User: The target is protein-L-isoaspartate O-methyltransferase from Euryarchaeota: MAKEGRKGQDHSAPRRFPVHSDVREKSAQRRLADSVRHHPEVTDPRVVEAIAKVPRTLFVPLEQRMRALDDAALPIGDAQTISAPHMVAIMSSVLRLAPGHRVLEVGTGSGYHAAVLAEMVGPAGRVFSVETVPRLAERARRDLDAAGYPEVVVVQGDGGLGLPGEAPFDRISIAAACPDIPDPLLAQLKVGGRMVVPYGQKDCTLITIDRTEDGYTTTDHGRCLFVPLTGRYGAATAPASGSTHP

My starting binder is this nanobody: QVQLQESGGGLVQAGGSLRLSCTTSGFAFEVYAMSWFRQAPGEEREFVGAINSNGSSTDYADSVEGRFTISRDNAKNTFYLQMNSLKTEDTAVYYCARQIFLSGRYRSPSAYDVWGQGTQVTVSS

Computed backbone of the complex, before any changes:
Amino acid sequence: MAKEGRKGQDHSAPRRFPVHSDVREKSAQRRLADSVRHHPEVTDPRVVEAIAKVPRTLFVPLEQRMRALDDAALPIGDAQTISAPHMVAIMSSVLRLAPGHRVLEVGTGSGYHAAVLAEMVGPAGRVFSVETVPRLAERARRDLDAAGYPEVVVVQGDGGLGLPGEAPFDRISIAAACPDIPDPLLAQLKVGGRMVVPYGQKDCTLITIDRTEDGYTTTDHGRCLFVPLTGRYGAATAPASGSTHP
Amino acid sequence: QVQLQESGGGLVQAGGSLRLSCTTSGFAFEVYAMSWFRQAPGEEREFVGAINSNGSSTDYADSVEGRFTISRDNAKNTFYLQMNSLKTEDTAVYYCARQIFLSGRYRSPSAYDVWGQGTQVTVSS
Repeated sequence: MAKEGRKGQDHSAPRRFPVHSDVREKSAQRRLADSVRHHPEVTDPRVVEAIAKVPRTLFVPLEQRMRALDDAALPIGDAQTISAPHMVAIMSSVLRLAPGHRVLEVGTGSGYHAAVLAEMVGPAGRVFSVETVPRLAERARRDLDAAGYPEVVVVQGDGGLGLPGEAPFDRISIAAACPDIPDPLLAQLKVGGRMVVPYGQKDCTLITIDRTEDGYTTTDHGRCLFVPLTGRYGAATAPASGSTHP
Repeated sequence: QVQLQESGGGLVQAGGSLRLSCTTSGFAFEVYAMSWFRQAPGEEREFVGAINSNGSSTDYADSVEGRFTISRDNAKNTFYLQMNSLKTEDTAVYYCARQIFLSGRYRSPSAYDVWGQGTQVTVSS
């Protein structure tokens, strides 16, 4: 038990919080959720309630704990960040989630967004999340369990390939910059399904892609910044963009 | 690897016809708008025509309208330019290019993020 009065500790405190601190943390989580509600692209009030409920503090490294409930992206190691709460809220809103949806997340990262997605789809739905970095996948598994989301499936692998054995998906959320839309993810989206993707190298346009009977429709949701997708469909040494100069 | 590869270029007499193909791989072709551009020696790239992702809407430069037809086959990841009634001023390297959706500046080369290598079309008199 990591409480006041302990001296000379050489190890990390437990990530769990005592019951009475839950009240103050719940108030701070509510204030955070209320602050993102006013963003014009946050159009789904259920996302606000999910942000108020998910214990974001459990998804950040100990050294970032004092900032966990700030509306900011925070470093989580391995050159990755936990996305700012408003970005999570925007992506979850434009995705048009519903109870019972099967959702693929590409880029588990901390596991925080996966927990928000799990709240949105409820017990009848399912979240599958893919992370390329083994250490992050293992930590996200532990943190999701500790936060009360054991039903979220975390898979270590190349997220650009999707999860064909669990396809098709109602929704796909890509939490990394994509310079090219991956064919496998598009193929794994149901007719009537939607994906959200930061399109570009790093300075991105957030887009949604709807699969219709007749093909696909894209919608522009504005500028965003994301770390690059890695793997087969990720950012690599790119060919000369917009030019064929010898 | 993302690739756009033009083919079908060559030498043709004025008044003749030629069909160019742009074969694509490494990305989800069916969500992208596609365009043809051309470049004559010493000139900037000139817009030829564009087609949206499902093929329902096309646009052509005034200089080729009525003579050139753009189409796509999303099942084959291929984009086409049918050129009829060719003129010597159609001589150029022809390029295919992609963008995620047709922007307001889709006639500008700067709207496109990936380009093919080009194929030479030479029209003799």

Where does it sit?

Advisor: It is modeled against a target patch that combines acidic D180 and D183 with hydrophobic I181 and L186 and the strand residues Y199, I207, Y216 and T218. The binder's CDR1 lies around target I181, while CDR3 reaches target D180 and the strands. Numbering is sequential along each chain, with no antibody scheme. All structures and binding effects here are computed, and none has been tested experimentally.

User: Call the best design so far the parent. Is V31M/Y32L an upgrade over the parent for binding?

Advisor: No, it's a predicted downgrade. In the parent's CDR1, V31 rests against target I181, L186 and Y216, while Y32 hydrogen-bonds to target Y199 and the I181 backbone. The variant has no reliable pose. Leucine cannot make those bonds and methionine may crowd the site, but their effects can't be separated.

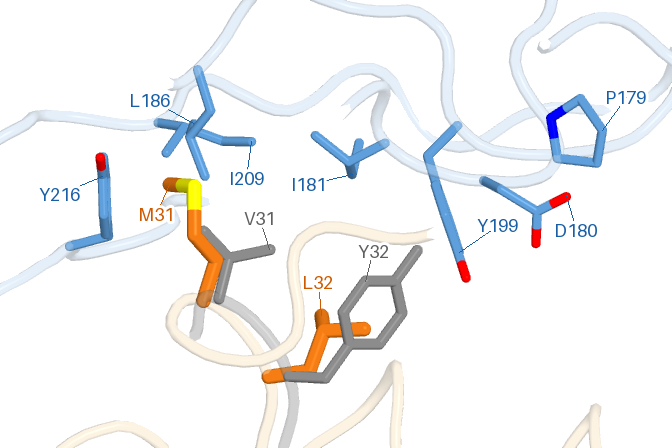
V31M/Y32L is overlaid on the parent's pose, with old side chains gray, new ones orange and target residues, including I181, L186 and Y199, blue. These views use one predicted model apiece and draw its polar contacts as dashes; the discussion ignores those that don't recur across predictions.

User: Should I expect L102S to leave binding intact, or change it?

Advisor: Expect a change for the worse. The binder's L102, in CDR3, has no consistent contact with the target, and the serine variant can't be placed with confidence. The contacts don't explain this loss.

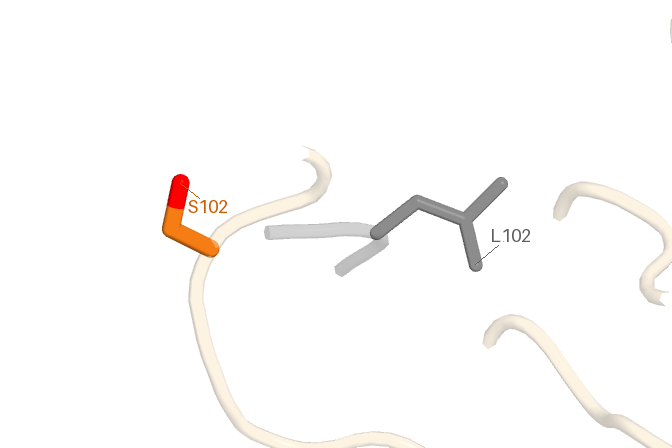
L102S is overlaid on the parent's pose, with no target residue near enough to draw.

User: So if I introduce S53D, does binding go down?

Advisor: Yes, it is predicted to drop. S53 in CDR2 only grazes target Y216, and the variant's pose is uncertain. An added negative charge may be unwelcome near an acidic patch, though no specific contact shows that.

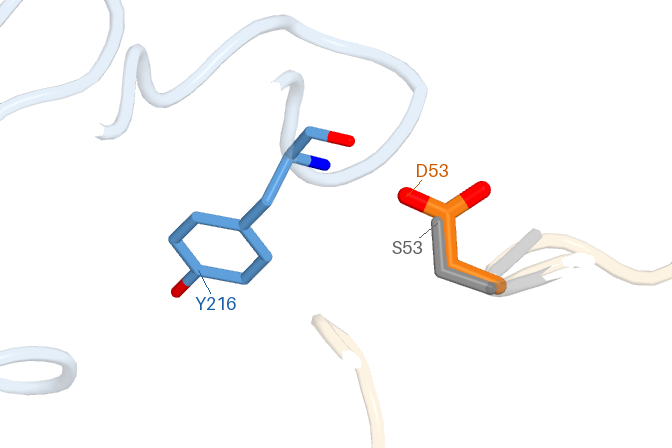
S53D is overlaid on the parent's pose beside target Y216.

User: What's the binding outcome of F27N?

Advisor: A predicted improvement, so this design becomes the parent. F27 in CDR1 only brushes target D180, I181 and D183. Asparagine hydrogen-bonds to D180 through both backbone and side chain, and lies against target D183 and Y233. A small polar residue seems to suit this acidic edge.

The pose also shifts. Binder Y32 trades its hydrogen bond with target Y199 for one with D180, and binder V31 and Y32 lose their packing against target I181.

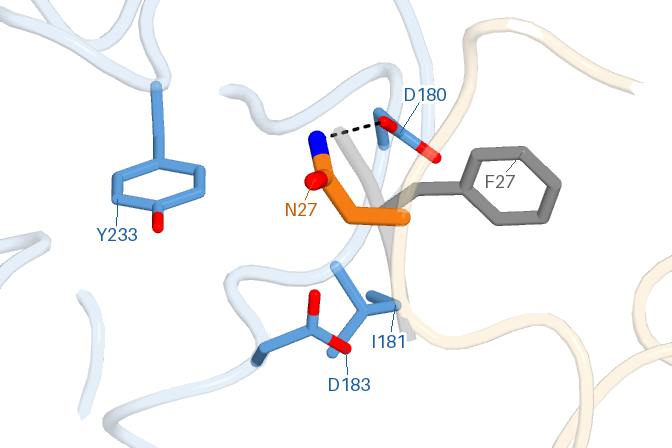
F27N is shown with target D180, I181, D183 and Y233.

User: Is N27W/I100Y an upgrade over the parent?

Advisor: No, it's a large predicted downgrade, with no dependable pose. Tryptophan replaces the asparagine that bonds to target D180. Tyrosine replaces CDR3's I100, which nestles against target Y199, I207 and T218. Either ring could be too bulky, and this design doesn't tell us which matters more.

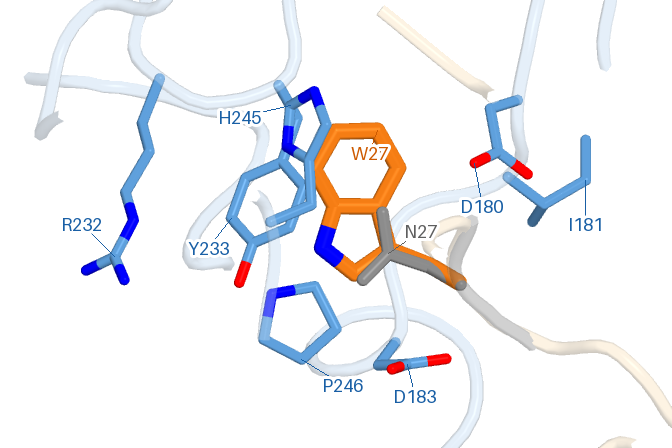
The N27W mutation is shown with target residues including D180, D183 and Y233.

User: Should I expect Y32N to leave binding intact, or change it?

Advisor: Expect it to get much worse. The binder's Y32 hydrogen-bonds to target D180 and the I181 backbone while leaning on target Y199. The variant can't be placed reliably. Asparagine is polar too, but probably too short to span those partners.

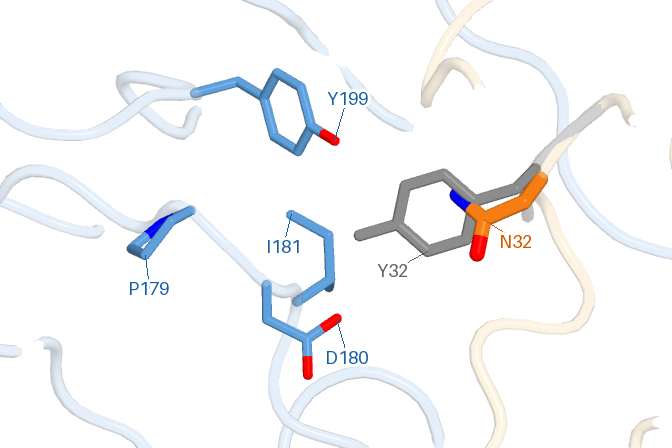
Y32N is overlaid on the parent's pose near target P179, D180, I181 and Y199.

User: If I introduce I100Q, does binding go down?

Advisor: Yes, predicted binding drops sharply, and no convincing pose emerges. Here the binder's I100 changes alone. Its branched hydrocarbon side chain meets target Y199, I207 and T218, a largely nonpolar surface where glutamine's amide would likely shed water without enough compensation.

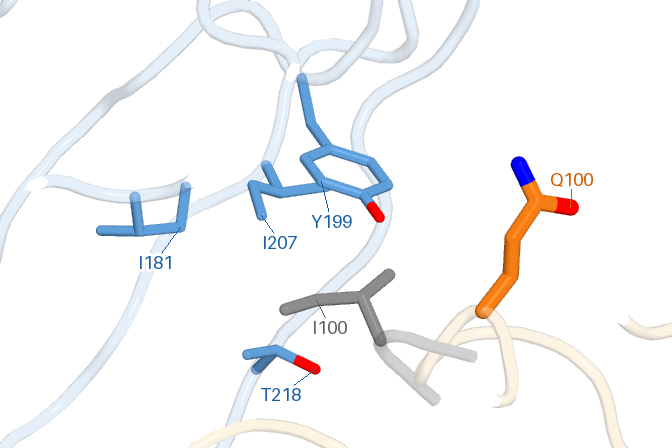
I100Q is shown with target I181, Y199, I207 and T218.

User: What's the binding outcome of R98W?

Advisor: A large predicted reduction. R98 in CDR3 forms a salt bridge with target D180 and hydrogen-bonds to target Y199 and the P179 backbone. The variant's placement is unresolved, but tryptophan lacks arginine's charge and its fan of hydrogen-bond donors, which plausibly accounts for the loss.

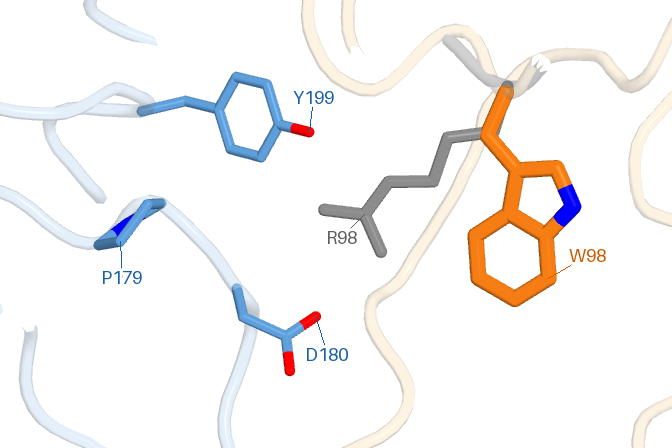
R98W is overlaid on the parent's pose near target P179, D180 and Y199.

User: Is L102S an upgrade over the parent that now carries N27?

Advisor: Yes, it's a predicted upgrade, and it is carried forward. Neither leucine nor serine holds a steady target contact here. Elsewhere, binder N54 gains a hydrogen bond to the target's D214 backbone, and binder I100 and F101 gain packing against target I181 and T205, respectively.

The effect may be indirect, through the way CDR3 settles. Since the same mutation fares worse alongside F27, its value appears to depend on the rest of the binder.

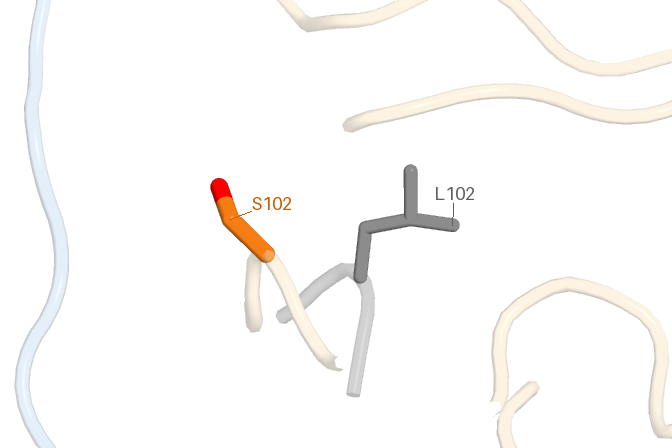
L102S is shown with no target residue close enough to draw.

User: Should I expect Y32S to preserve binding, or change it?

Advisor: Change it, and much for the worse in the prediction. No trustworthy pose remains. Serine keeps a hydroxyl, but without the ring it probably can't carry that group out to target D180 and I181, or cover target Y199.

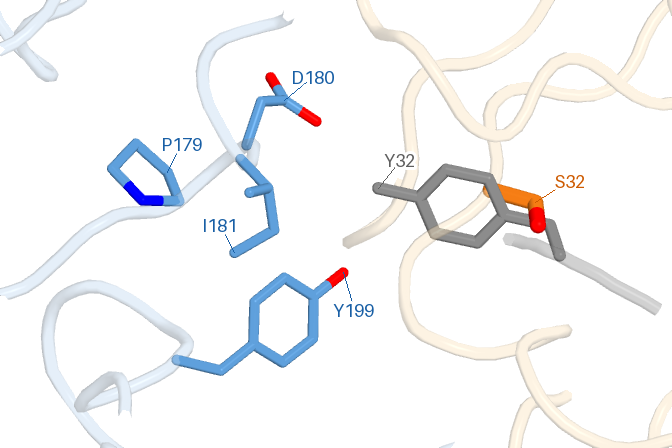
Y32S is shown with target P179, D180, I181 and Y199.

User: So if I introduce I100P, does binding go down?

Advisor: Yes, it falls steeply in the model. The parent's I100 touches target I181, Y199 and I207 and makes a backbone hydrogen bond to target T218. Proline keeps only the Y199 contact, and binder Y32 loses its bonds to target D180 and I181. Proline has no backbone NH and restricts the loop's shape, so it may disturb both its own fit and that of nearby residues.

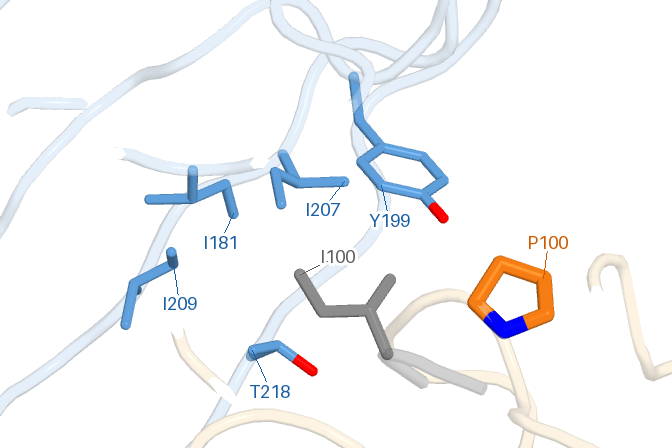
I100P is shown with target I181, Y199, I207, I209 and T218.

User: What's the binding outcome of E30R/F101I?

Advisor: A predicted improvement, and both mutations join the parent. In CDR1, E30 puts a negative charge near target D183. Arginine makes a salt bridge there and still lies against target Y216. In CDR3, isoleucine keeps F101's contact with target D220 but gives up T205 and I207.

Nearby contacts rearrange too: binder I100 gains packing against target T218, and binder A28 swaps a backbone hydrogen bond to target D183 for packing. The charge reversal is an appealing explanation, but neither mutation appears alone, so the credit stays with the pair.

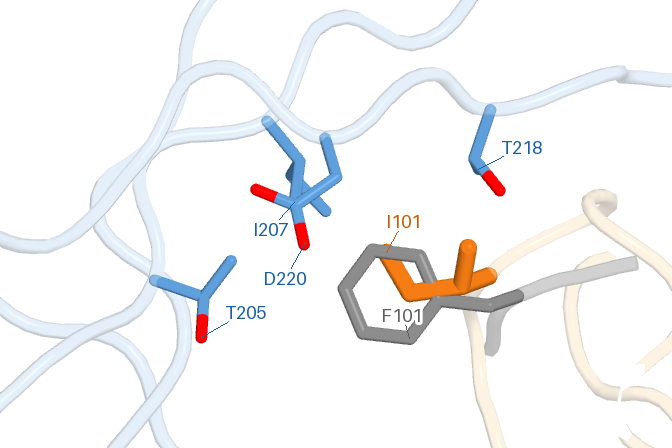
The F101I mutation is shown with target T205, I207, T218 and D220.

User: Is N27F an upgrade over this parent?

Advisor: No, it's a major predicted downgrade. The binder's N27 makes a backbone hydrogen bond to target D180 and touches target Y233, whereas phenylalanine only skims D180. The pose moves, binder V2 loses its packing against D180 and binder Y32 loses its bond to it. This agrees with F27N and suggests that asparagine helps seat the surrounding residues.

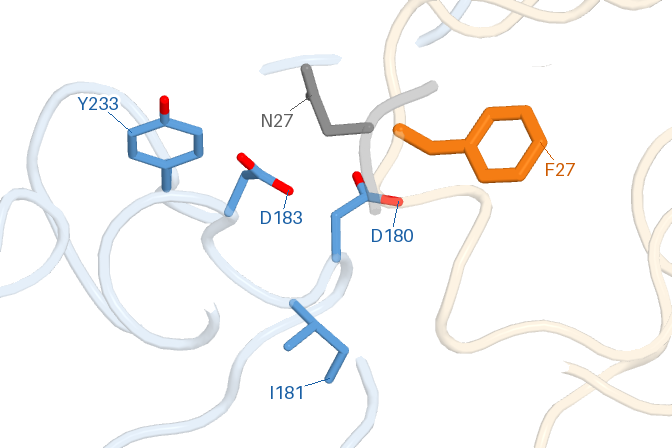
N27F is shown with target D180, I181, D183 and Y233.

User: Should I expect A28T/Y32F to leave binding intact, or change it?

Advisor: Expect a large change for the worse. In CDR1, A28 sits against target I181 and D183, while threonine contacts I181 and D180 in a shifted pose. Phenylalanine loses Y32's hydrogen bonds and moves from target Y199 to T218. Binder R98 also loses its bond to the target's P179 backbone. The missing hydroxyl is a reasonable suspect, but threonine may contribute.

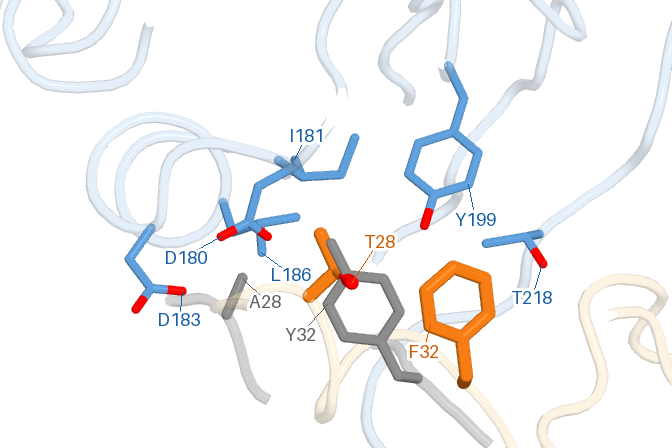
A28T/Y32F is shown with target residues including D180, I181, Y199 and T218.

User: If I introduce S108G, does binding go down?

Advisor: Yes, it is predicted to drop. Neither residue at this CDR3 position has a lasting contact with the target, so the interface offers no explanation. Glycine might make the loop more flexible, but that is conjecture.

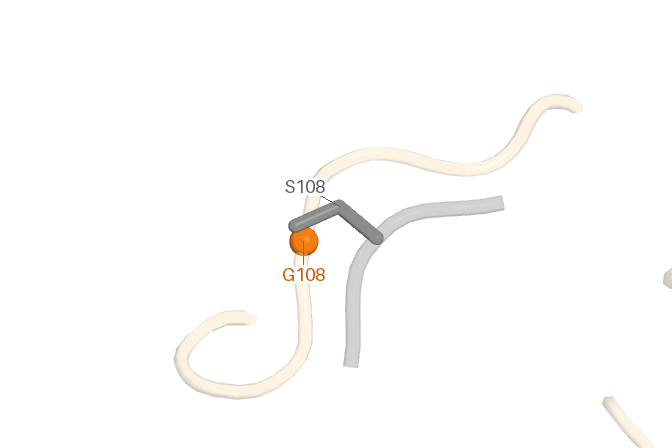
S108G is shown with no target residue within drawing range.

User: What's the binding outcome of G26E?

Advisor: A large predicted reduction. G26 in CDR1 makes only glancing contact with target D180. Glutamate presses a negative side chain against that aspartate, and binder N27 loses its backbone hydrogen bond to it. Charge repulsion is a likely cause, perhaps along with the added bulk.

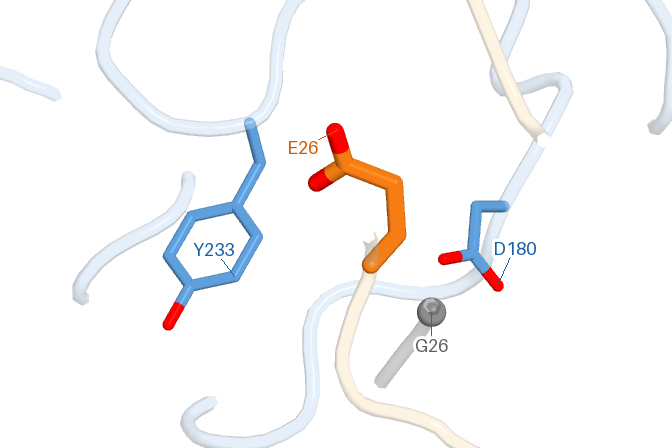
G26E is shown with target D180 and Y233.

User: Which design comes out best overall?

Advisor: The one carrying F27N/E30R/F101I/L102S, which has a confidently modeled interface and is predicted to bind far better than the start. Its sequence is: QVQLQESGGGLVQAGGSLRLSCTTSGNAFRVYAMSWFRQAPGEEREFVGAINSNGSSTDYADSVEGRFTISRDNAKNTFYLQMNSLKTEDTAVYYCARQIISSGRYRSPSAYDVWGQGTQVTVSS

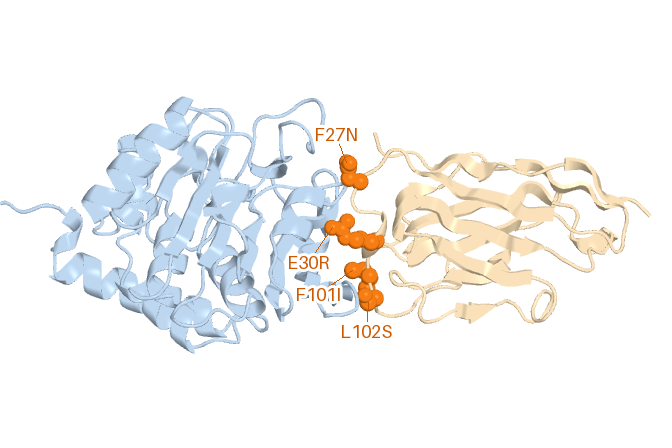
The whole final complex is shown with the target pale blue, the binder pale orange and the side chains that differ from the start as orange spheres.

User: What does this target want from a binder?

Advisor: The predictions favor polar and positive partners for its aspartates. Around target D180, that means a small polar residue at binder position 27, tyrosine at 32 and arginine at 98. The tyrosine seems to supply both a ring for target Y199 and a hydroxyl that reaches D180 and the I181 backbone. Binder R30 pairs with target D183, though its benefit is seen only together with F101I.

Beside those bonds, they favor compact hydrophobic side chains: binder V31 against target I181, L186 and Y216, and especially binder I100 against target I181, Y199, I207 and T218. Serine at binder position 102 helps with N27 present but not with F27. In the final model it hydrogen-bonds to the target's T218 backbone, a contact not steady when it is introduced.

The predictions argue against acidic residues at binder positions 26 and 53, bulky aromatics at 27 and 98, shorter replacements for Y32, glutamine or proline at 100, and glycine at 108.